# Design review: a minibinder against a Deinococcus RidA family protein

Target, a RidA family protein from Deinococcus (possibly a single domain of it): MDKALSLQARTFRIGLDSEEAAAHAGLLSRQVYLVLGRLIAELRAQQCTLRDVHRLTFLVTDIGSMGEAYECLEQLNDLNDPPAGSAVVVPALTHSGALVEVECVCSPEGTRTPAKAPQG

Starting binder, 65 residues: MKKDVDVSLEKNEDGNFILTFGKPGSKEAQKIAIRLIKKFAKLLEQNPDKVEEINELLQEIIKEL

The two are predicted to dock like this:
């Protein structure tokens, strides 16, 4: 039986659009940096930080990319408590030229399940 | 002082490689995990049919930390 926490969790996936993927084709470190920067911006838009992340999953098209994705996360993460996660090699990503995408599961602390808008 | 490094490699039922990493217990553990991930991803890239042997070696190294 699932806990109420799963009802508050948010899952989203960050990747480059088609123009970005083409512009940075073959440039794994650049793509990882862009994807992680967008992840952090999206977390802020949801009033979260990396501390609120339950799980990160990196999707990569090449086995050799697994280490670089985690290394870039370490370089961007000032926290002493980085999230757990995984990296998965997949045959293809959303756009031609894309080498990495990230899926994030997070729950903002104190966020209630939105059952209704506040109505007084 | 124990080091909390938790990294593993496997192949799932679809034939895709998965690297799993737990929360490191310290910044030092995180840096060690990064070095291990990079080294063992290269080994796996060069020997994709030997994932179980490669992961076994990885776990032996982690045990010695």
């Amino acid at each position: 039986m699932d806990k109420a926490l799963s009802l508050q969790a948010r899952t989203f996936r960050i990747g480059l659009d088609s123009e970005e993927a083409a512009a940075h084709a073959g440039l794994l470190s650049r793509q990882v940096y862009l994807v992680l920067g967008r992840l952090i911006a999206e977390l802020r838009a949801q009033q979260c930080t990396l501390r609120d992340v339950h799980r990160l999953t990196f999707l990569v098209t090449d086995i050799g990319s697994m280490g670089e994705a985690y290394e870039c996360l370490e370089q961007l993460n000032d926290l002493n408590d980085p999230p757990a996660g995984s990296a998965v090699v997949v045959p293809a990503l959303t756009h031609s030229g894309a080498l990495v995408e990230v899926e994030c599961v997070c729950s903002p602390e104190g966020t209630r399940t939105p059952a209704k808008a506040p109505q007084g | 002082m124990k080091k909390d490094v938790d990294v593993s490699l496997e192949k799932n039922e679809d034939g895709n490689f998965i690297l799993t990493f737990g929360k490191p217990g310290s910044k030092e553990a995180q840096k060690i995990a990064i070095r291990l991930i990079k080294k063992f991803a290269k080994l796996l890239e060069q020997n994709p049919d030997k994932v179980e042997e490669i992961n076994e070696l990885l776990q032996e190294i982690i045990k010695e930390l």

The site combines a target strand, Gly85 to Val89, the loop before it, and a helical face running from Ile63 to Glu74. The binder's second strand pairs with the target strand through backbone hydrogen bonds from Phe17, Leu19 and Phe21, while its first helix lies against the helical face.

All structures and binding outcomes here come from a predictive model and have not been measured. Each candidate is built on, and compared with, the best design so far, called the template.

## 1. K38M

Binding-wise, the K38M variant is predicted to be impaired. In the binder's helix, Lys38 rests against target Gly67 and forms a salt bridge with Glu71. Methionine keeps the glycine contact but has no charge to offer the glutamate, and the bridge from binder Lys27 to target Glu74 also disappears. Poorer pairing with this acidic face is the likely cost. The starting design remains the template.

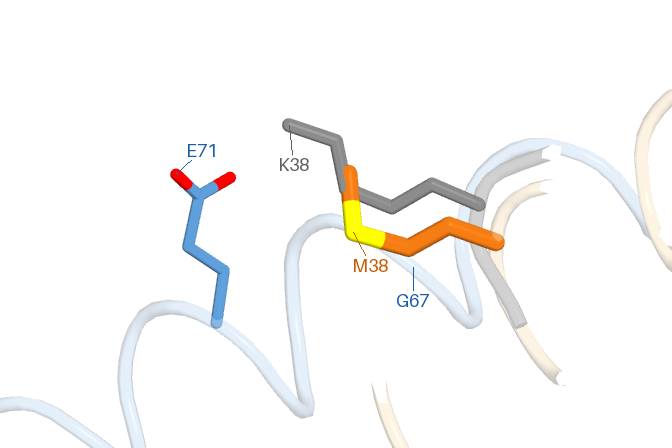
K38M beside target Gly67 and Glu71, with the old side chain gray, the new one orange and target residues blue. Here and below, any dashes link polar atoms that lie close in one sampled model; the text counts only contacts that most of the models share.

## 2. F21N+K38Y

Predicted binding to the target, given F21N+K38Y, drops. Binder Phe21 touches target Phe58, Tyr70 and Ala84 through Ser86; the small, polar asparagine retains only Tyr70 and the backbone bond to Gly85. Binder Tyr38 trades the salt bridge for packing and hydrogen bonds with target Glu68 and Glu71. Losing the ring at position 21 plausibly hurts, though the two effects cannot be separated. Neither substitution is kept.

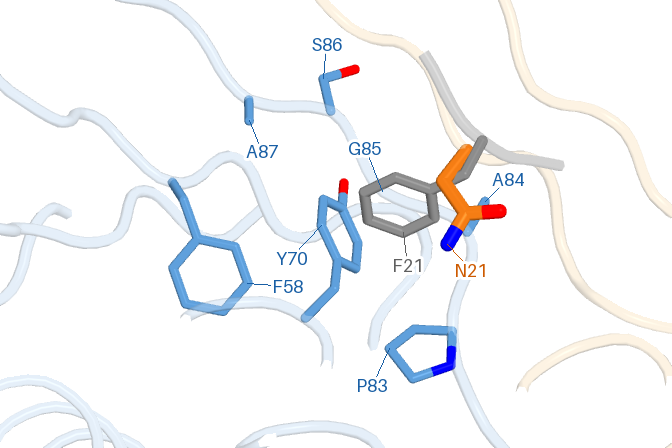
F21N among target Phe58, Tyr70 and Pro83 to Ala87.

## 3. F21W

Here is what F21W does to this binder: it raises predicted affinity. Tryptophan preserves the phenylalanine's contacts, reaches target Ala87 and adds a hydrogen bond to the backbone of Pro83. The larger ring, with its NH donor, appears to suit a pocket lined by both aromatic side chains and backbone. Elsewhere, binder Lys23 gains a hydrogen bond to the target's Asp81 backbone and binder Ala33 meets Tyr70, although the Lys27 salt bridge is lost. F21W enters the template.

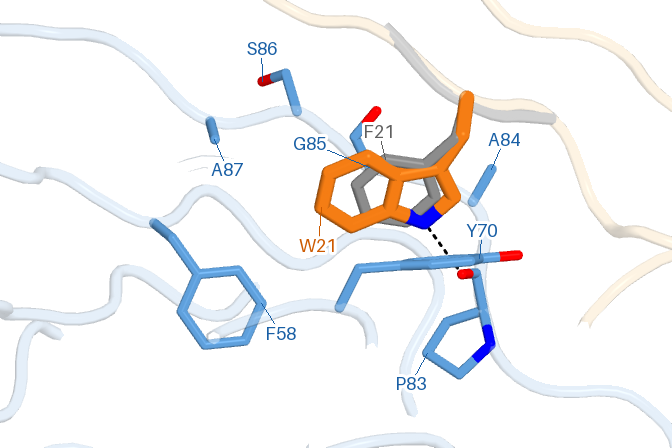
F21W with target Phe58, Tyr70, Pro83 and Ala87.

## 4. K23P

Swap in K23P and the design is expected to bind more weakly. From a binder loop, Lys23 makes a salt bridge and a hydrogen bond with target Asp81 and lies against Pro83 and Ala84. Proline touches only Ala84, and binder Trp21 loses its contact with Ala87. The missing polar interactions probably matter, and proline may also constrain the loop. Lys23 stays.

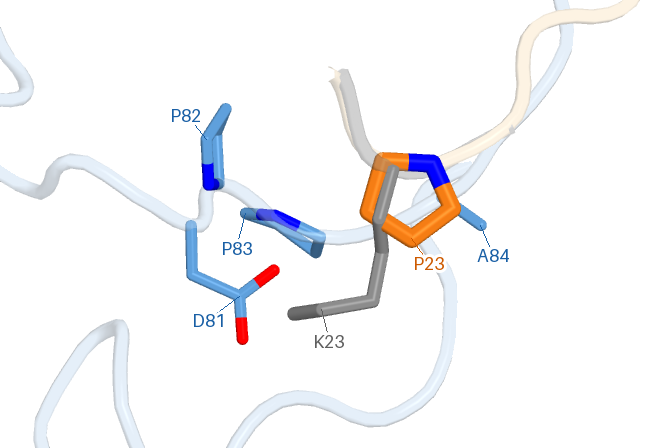
K23P next to the target loop from Asp81 to Ala84.

## 5. W21L

In binding terms, the W21L variant is modelled as impaired. Leucine maintains the strand pairing and touches target Tyr70 and Gly85, but gives up Phe58, Ala84, Ser86, Ala87 and the hydrogen bond to Pro83. Hydrophobicity alone seems insufficient, and the results so far point to a need for a large aromatic ring. The template keeps Trp21.

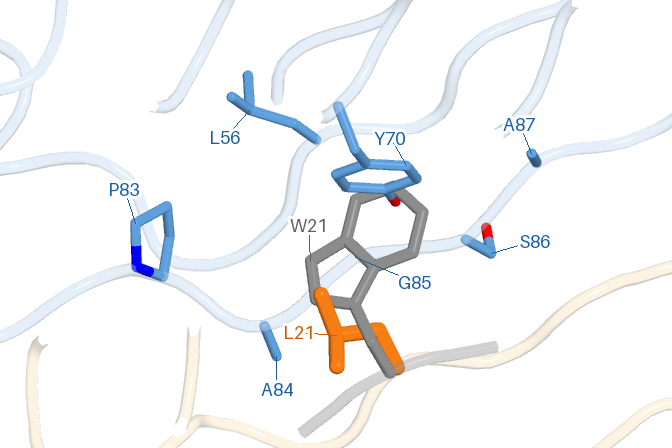
W21L with target Leu56, Tyr70 and Pro83 to Ala87.

## 6. T20S+K23Q

With T20S+K23Q, computed binding stays about level. Binder position 20 only grazes the target strand as either threonine or serine. Gln23 loses the salt bridge but still hydrogen bonds to target Asp81 and contacts Pro83 and Ala84. Set beside proline, this suggests that a long polar side chain can serve without a charge, although the serine could mask a difference. The template is unchanged.

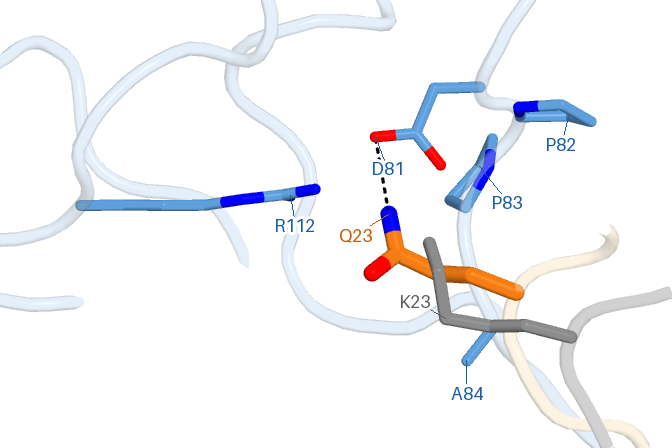
K23Q with target Asp81 to Ala84 and Arg112.

## 7. A33D+I37T

The effect of A33D+I37T is to lower predicted affinity sharply. In the template, helix residues Ala33 and Ile37 both lean on target Tyr70. The variant cannot be placed reliably on the target, so its contacts are unknown. A carboxylate beside the aromatic ring and a smaller, more polar neighbor could spoil this hydrophobic patch, but neither can be blamed alone. Both are dropped.

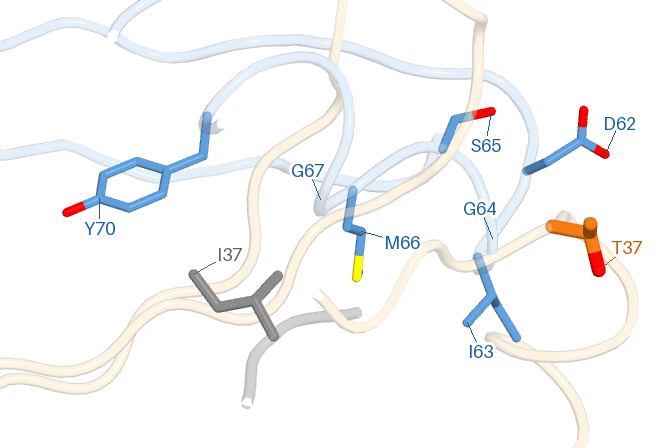
I37T, with the variant overlaid on the earlier design's pose, near target Asp62 to Gly67 and Tyr70.

## 8. F17H

Put in F17H and the result is a stronger predicted binder. On the pairing strand, histidine sits against target Ile63 and Val89 and forms the backbone bond to Val89, just as phenylalanine does. The contacts therefore do not explain the gain. A smaller, more polar ring may be better suited to this end of the strand. His17 joins Trp21 in the template.

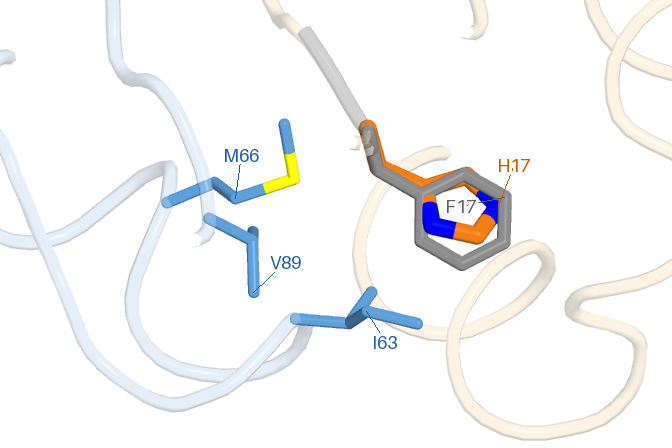
F17H beside target Ile63, Met66 and Val89.

## 9. I18Y

Binding-wise, the I18Y variant is predicted to be severely impaired. Both side chains contact target Val88. Binder Thr20 gains a contact with Ser86, while Lys23 loses its hydrogen bond to the Asp81 backbone, modest changes for so large a decline. Isoleucine is beta-branched and favors strands, so it may support the pairing better than bulky tyrosine. Ile18 is retained.

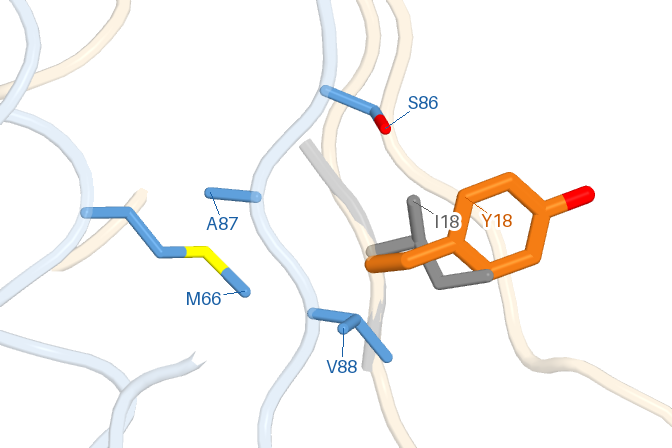
I18Y with target Met66 and Ser86 to Val88.

## 10. T20I+P48F

Modelled binding, given T20I+P48F, falls steeply. Binder Ile20 remains at the fringe of target Gly85 and Ser86, while Phe48, in a binder loop, settles against Ile63, which proline only brushes. The Lys23 hydrogen bond is again absent. The contacts leave the size of the loss unexplained; removing proline might loosen the binder's fold, or isoleucine might be poorly tolerated. Neither substitution carries forward.

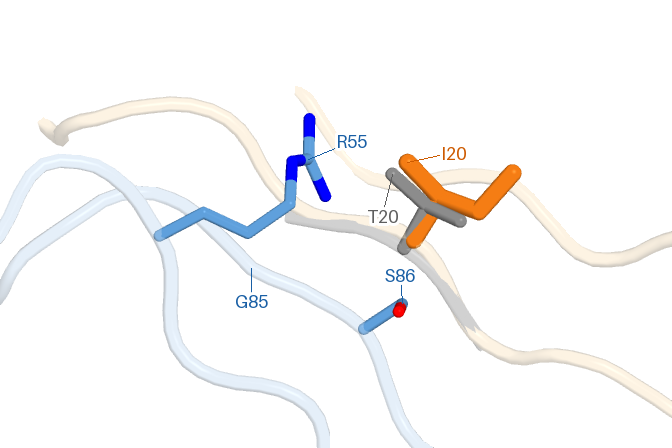
T20I near target Arg55, Gly85 and Ser86.

## 11. H17L

Here is what H17L does: it greatly lowers expected affinity. Leucine keeps the contacts with target Ile63 and Val89, including the backbone bond. Binder Lys38 picks up Gly67 and Lys23 loses its hydrogen bond, neither an obvious cause. Since histidine outperforms both phenylalanine and leucine, its polarity or compact, flat shape may matter more than hydrophobicity. His17 stays.

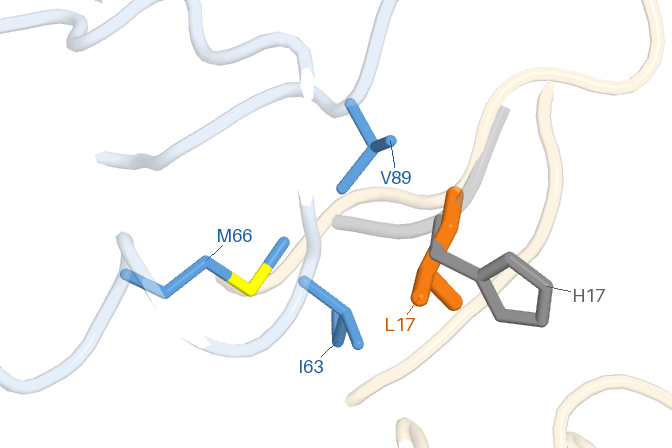
H17L against target Ile63, Met66 and Val89.

## 12. L44F

Swap in L44F and the design ends up a much weaker binder in the prediction. Leu44, late in the binder's first helix, touches target Ile63, and so does phenylalanine. No contact change accounts for the result. The rigid ring may fit poorly where the more adaptable leucine sits comfortably. The template keeps Leu44.

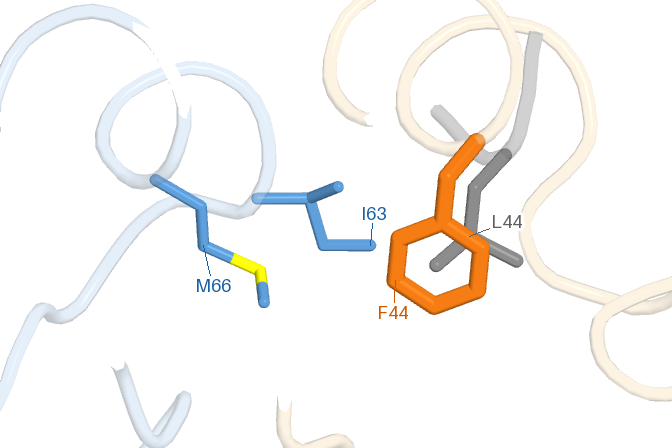
L44F beside target Ile63 and Met66.

## 13. T20L

For binding, the T20L variant is computed to be impaired. Leucine makes a fuller contact with target Ser86 than threonine does, while binder Lys23 loses its bond to the Asp81 backbone. With target Arg55 and Ser86 nearby, the surroundings are fairly polar and may favor a small hydroxyl side chain. That reading also fits the paired candidates containing serine and isoleucine. Thr20 remains.

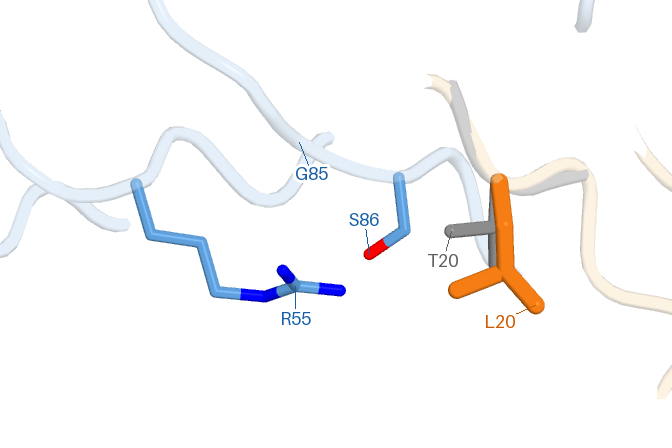
T20L with target Arg55, Gly85 and Ser86.

## 14. H17V

Predicted binding, given H17V, drops a long way. Valine preserves the backbone bond and the contacts with target Ile63 and Val89, and binder Ile37 and Lys38 even gain contacts with Met66 and Gly67, respectively. Again the contacts offer no explanation, but another nonpolar residue trailing histidine supports a preference for a small polar ring. The substitution is not adopted.

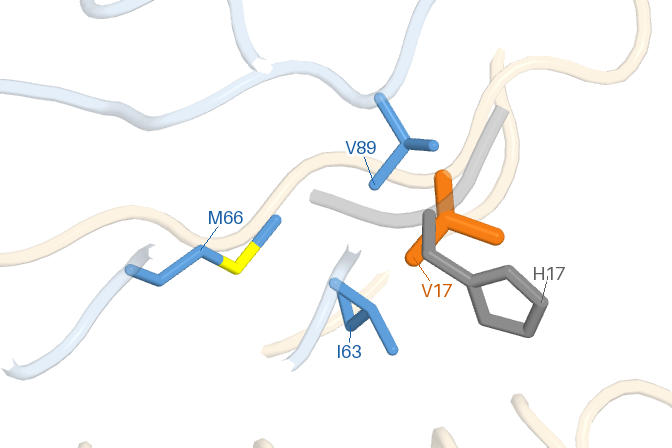
H17V near target Ile63, Met66 and Val89.

## 15. N16I+K27N

What N16I+K27N does to this binder is lower its modelled affinity. Binder position 16 hardly reaches the target strand before or after. Lys27, which bridges to target Glu74 in the current template, becomes an asparagine touching Asn80, and the Lys23 hydrogen bond is lost. Removing the charge may contribute, but this bridge comes and goes between candidates, and Ile16 could share responsibility. The template stands.

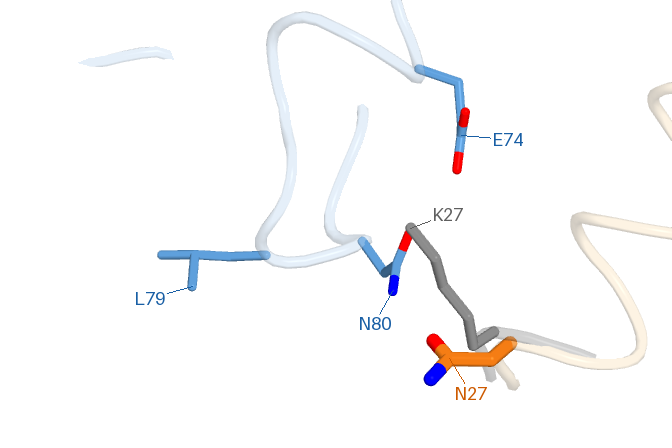
K27N with target Glu74, Leu79 and Asn80.

## 16. I34T+A41T

Bring in I34T+A41T and the design is predicted to bind more strongly. On the binder's helix, Thr34 keeps target Tyr70 and Glu74 and adds Glu71. Ala41 only skims Ile63, whereas Thr41 lies against Met66 and Gly67. Threonine may fill a gap at position 41 and better suit the acidic neighbors at 34, though neither is tested alone. The Lys23 hydrogen bond is lost here too, so its absence is unlikely to explain the earlier declines by itself. Both substitutions are kept.

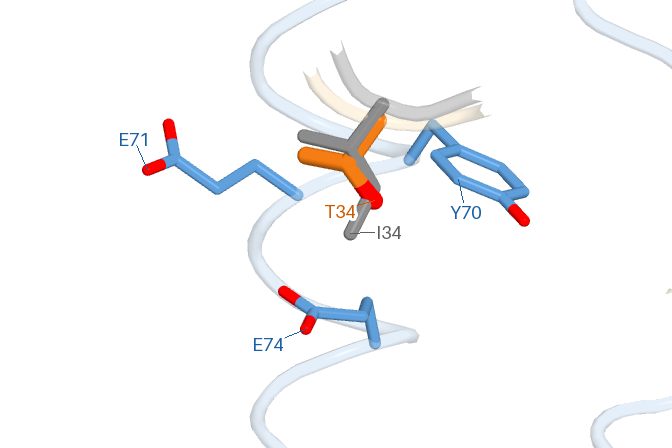
I34T against target Tyr70, Glu71 and Glu74.

## The resulting design

The best design carries F17H+F21W+I34T+A41T. It is predicted to bind far better than the starting binder, and its interface is modelled with confidence.

Final sequence: MKKDVDVSLEKNEDGNHILTWGKPGSKEAQKIATRLIKKFTKLLEQNPDKVEEINELLQEIIKEL

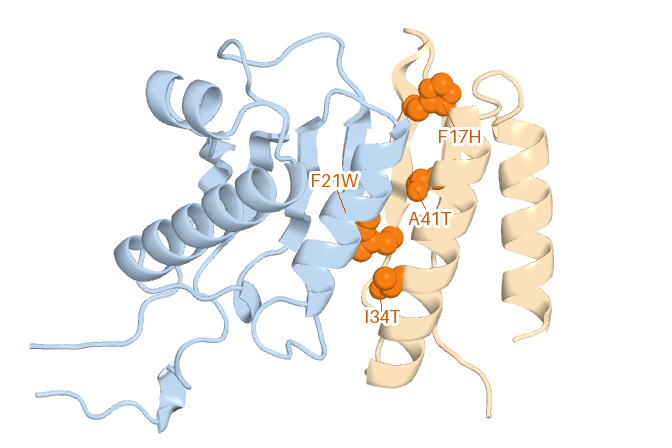
The whole final complex, with the target pale blue, the binder pale orange and side chains that differ from the start as orange spheres.

## What this target wants from a binder

The predictions favor a strand that pairs with target Val89, Ala87 and Gly85 through binder positions 17, 19 and 21. Position 21 does best with tryptophan, which reaches Phe58 and Tyr70 and hydrogen bonds to Pro83. Position 17 prefers histidine to every nonpolar residue tried, for reasons the contacts do not reveal. Between them, Ile18 covers target Val88, Leu19 (never varied) meets Met66, and position 20 appears best small and polar. In the following loop, position 23 seems to need a long polar side chain that can reach target Asp81.

Along the binder's helix, the predictions favor nonpolar Ala33 and Ile37 near target Tyr70, a positive charge at 38 for Glu71, and leucine at 44 against Ile63. Threonines at 34 and 41 are supported as a pair.

They argue against shrinking position 21, placing aliphatic residues at 17 or 20, introducing aromatic bulk at 18 or 44, putting proline at 23, or neutralizing 38. The combinations A33D+I37T, T20I+P48F and N16I+K27N are also disfavored. Extra hydrophobic contact alone is a poor guide to predicted affinity at this site, where shape and polarity appear to matter at each position.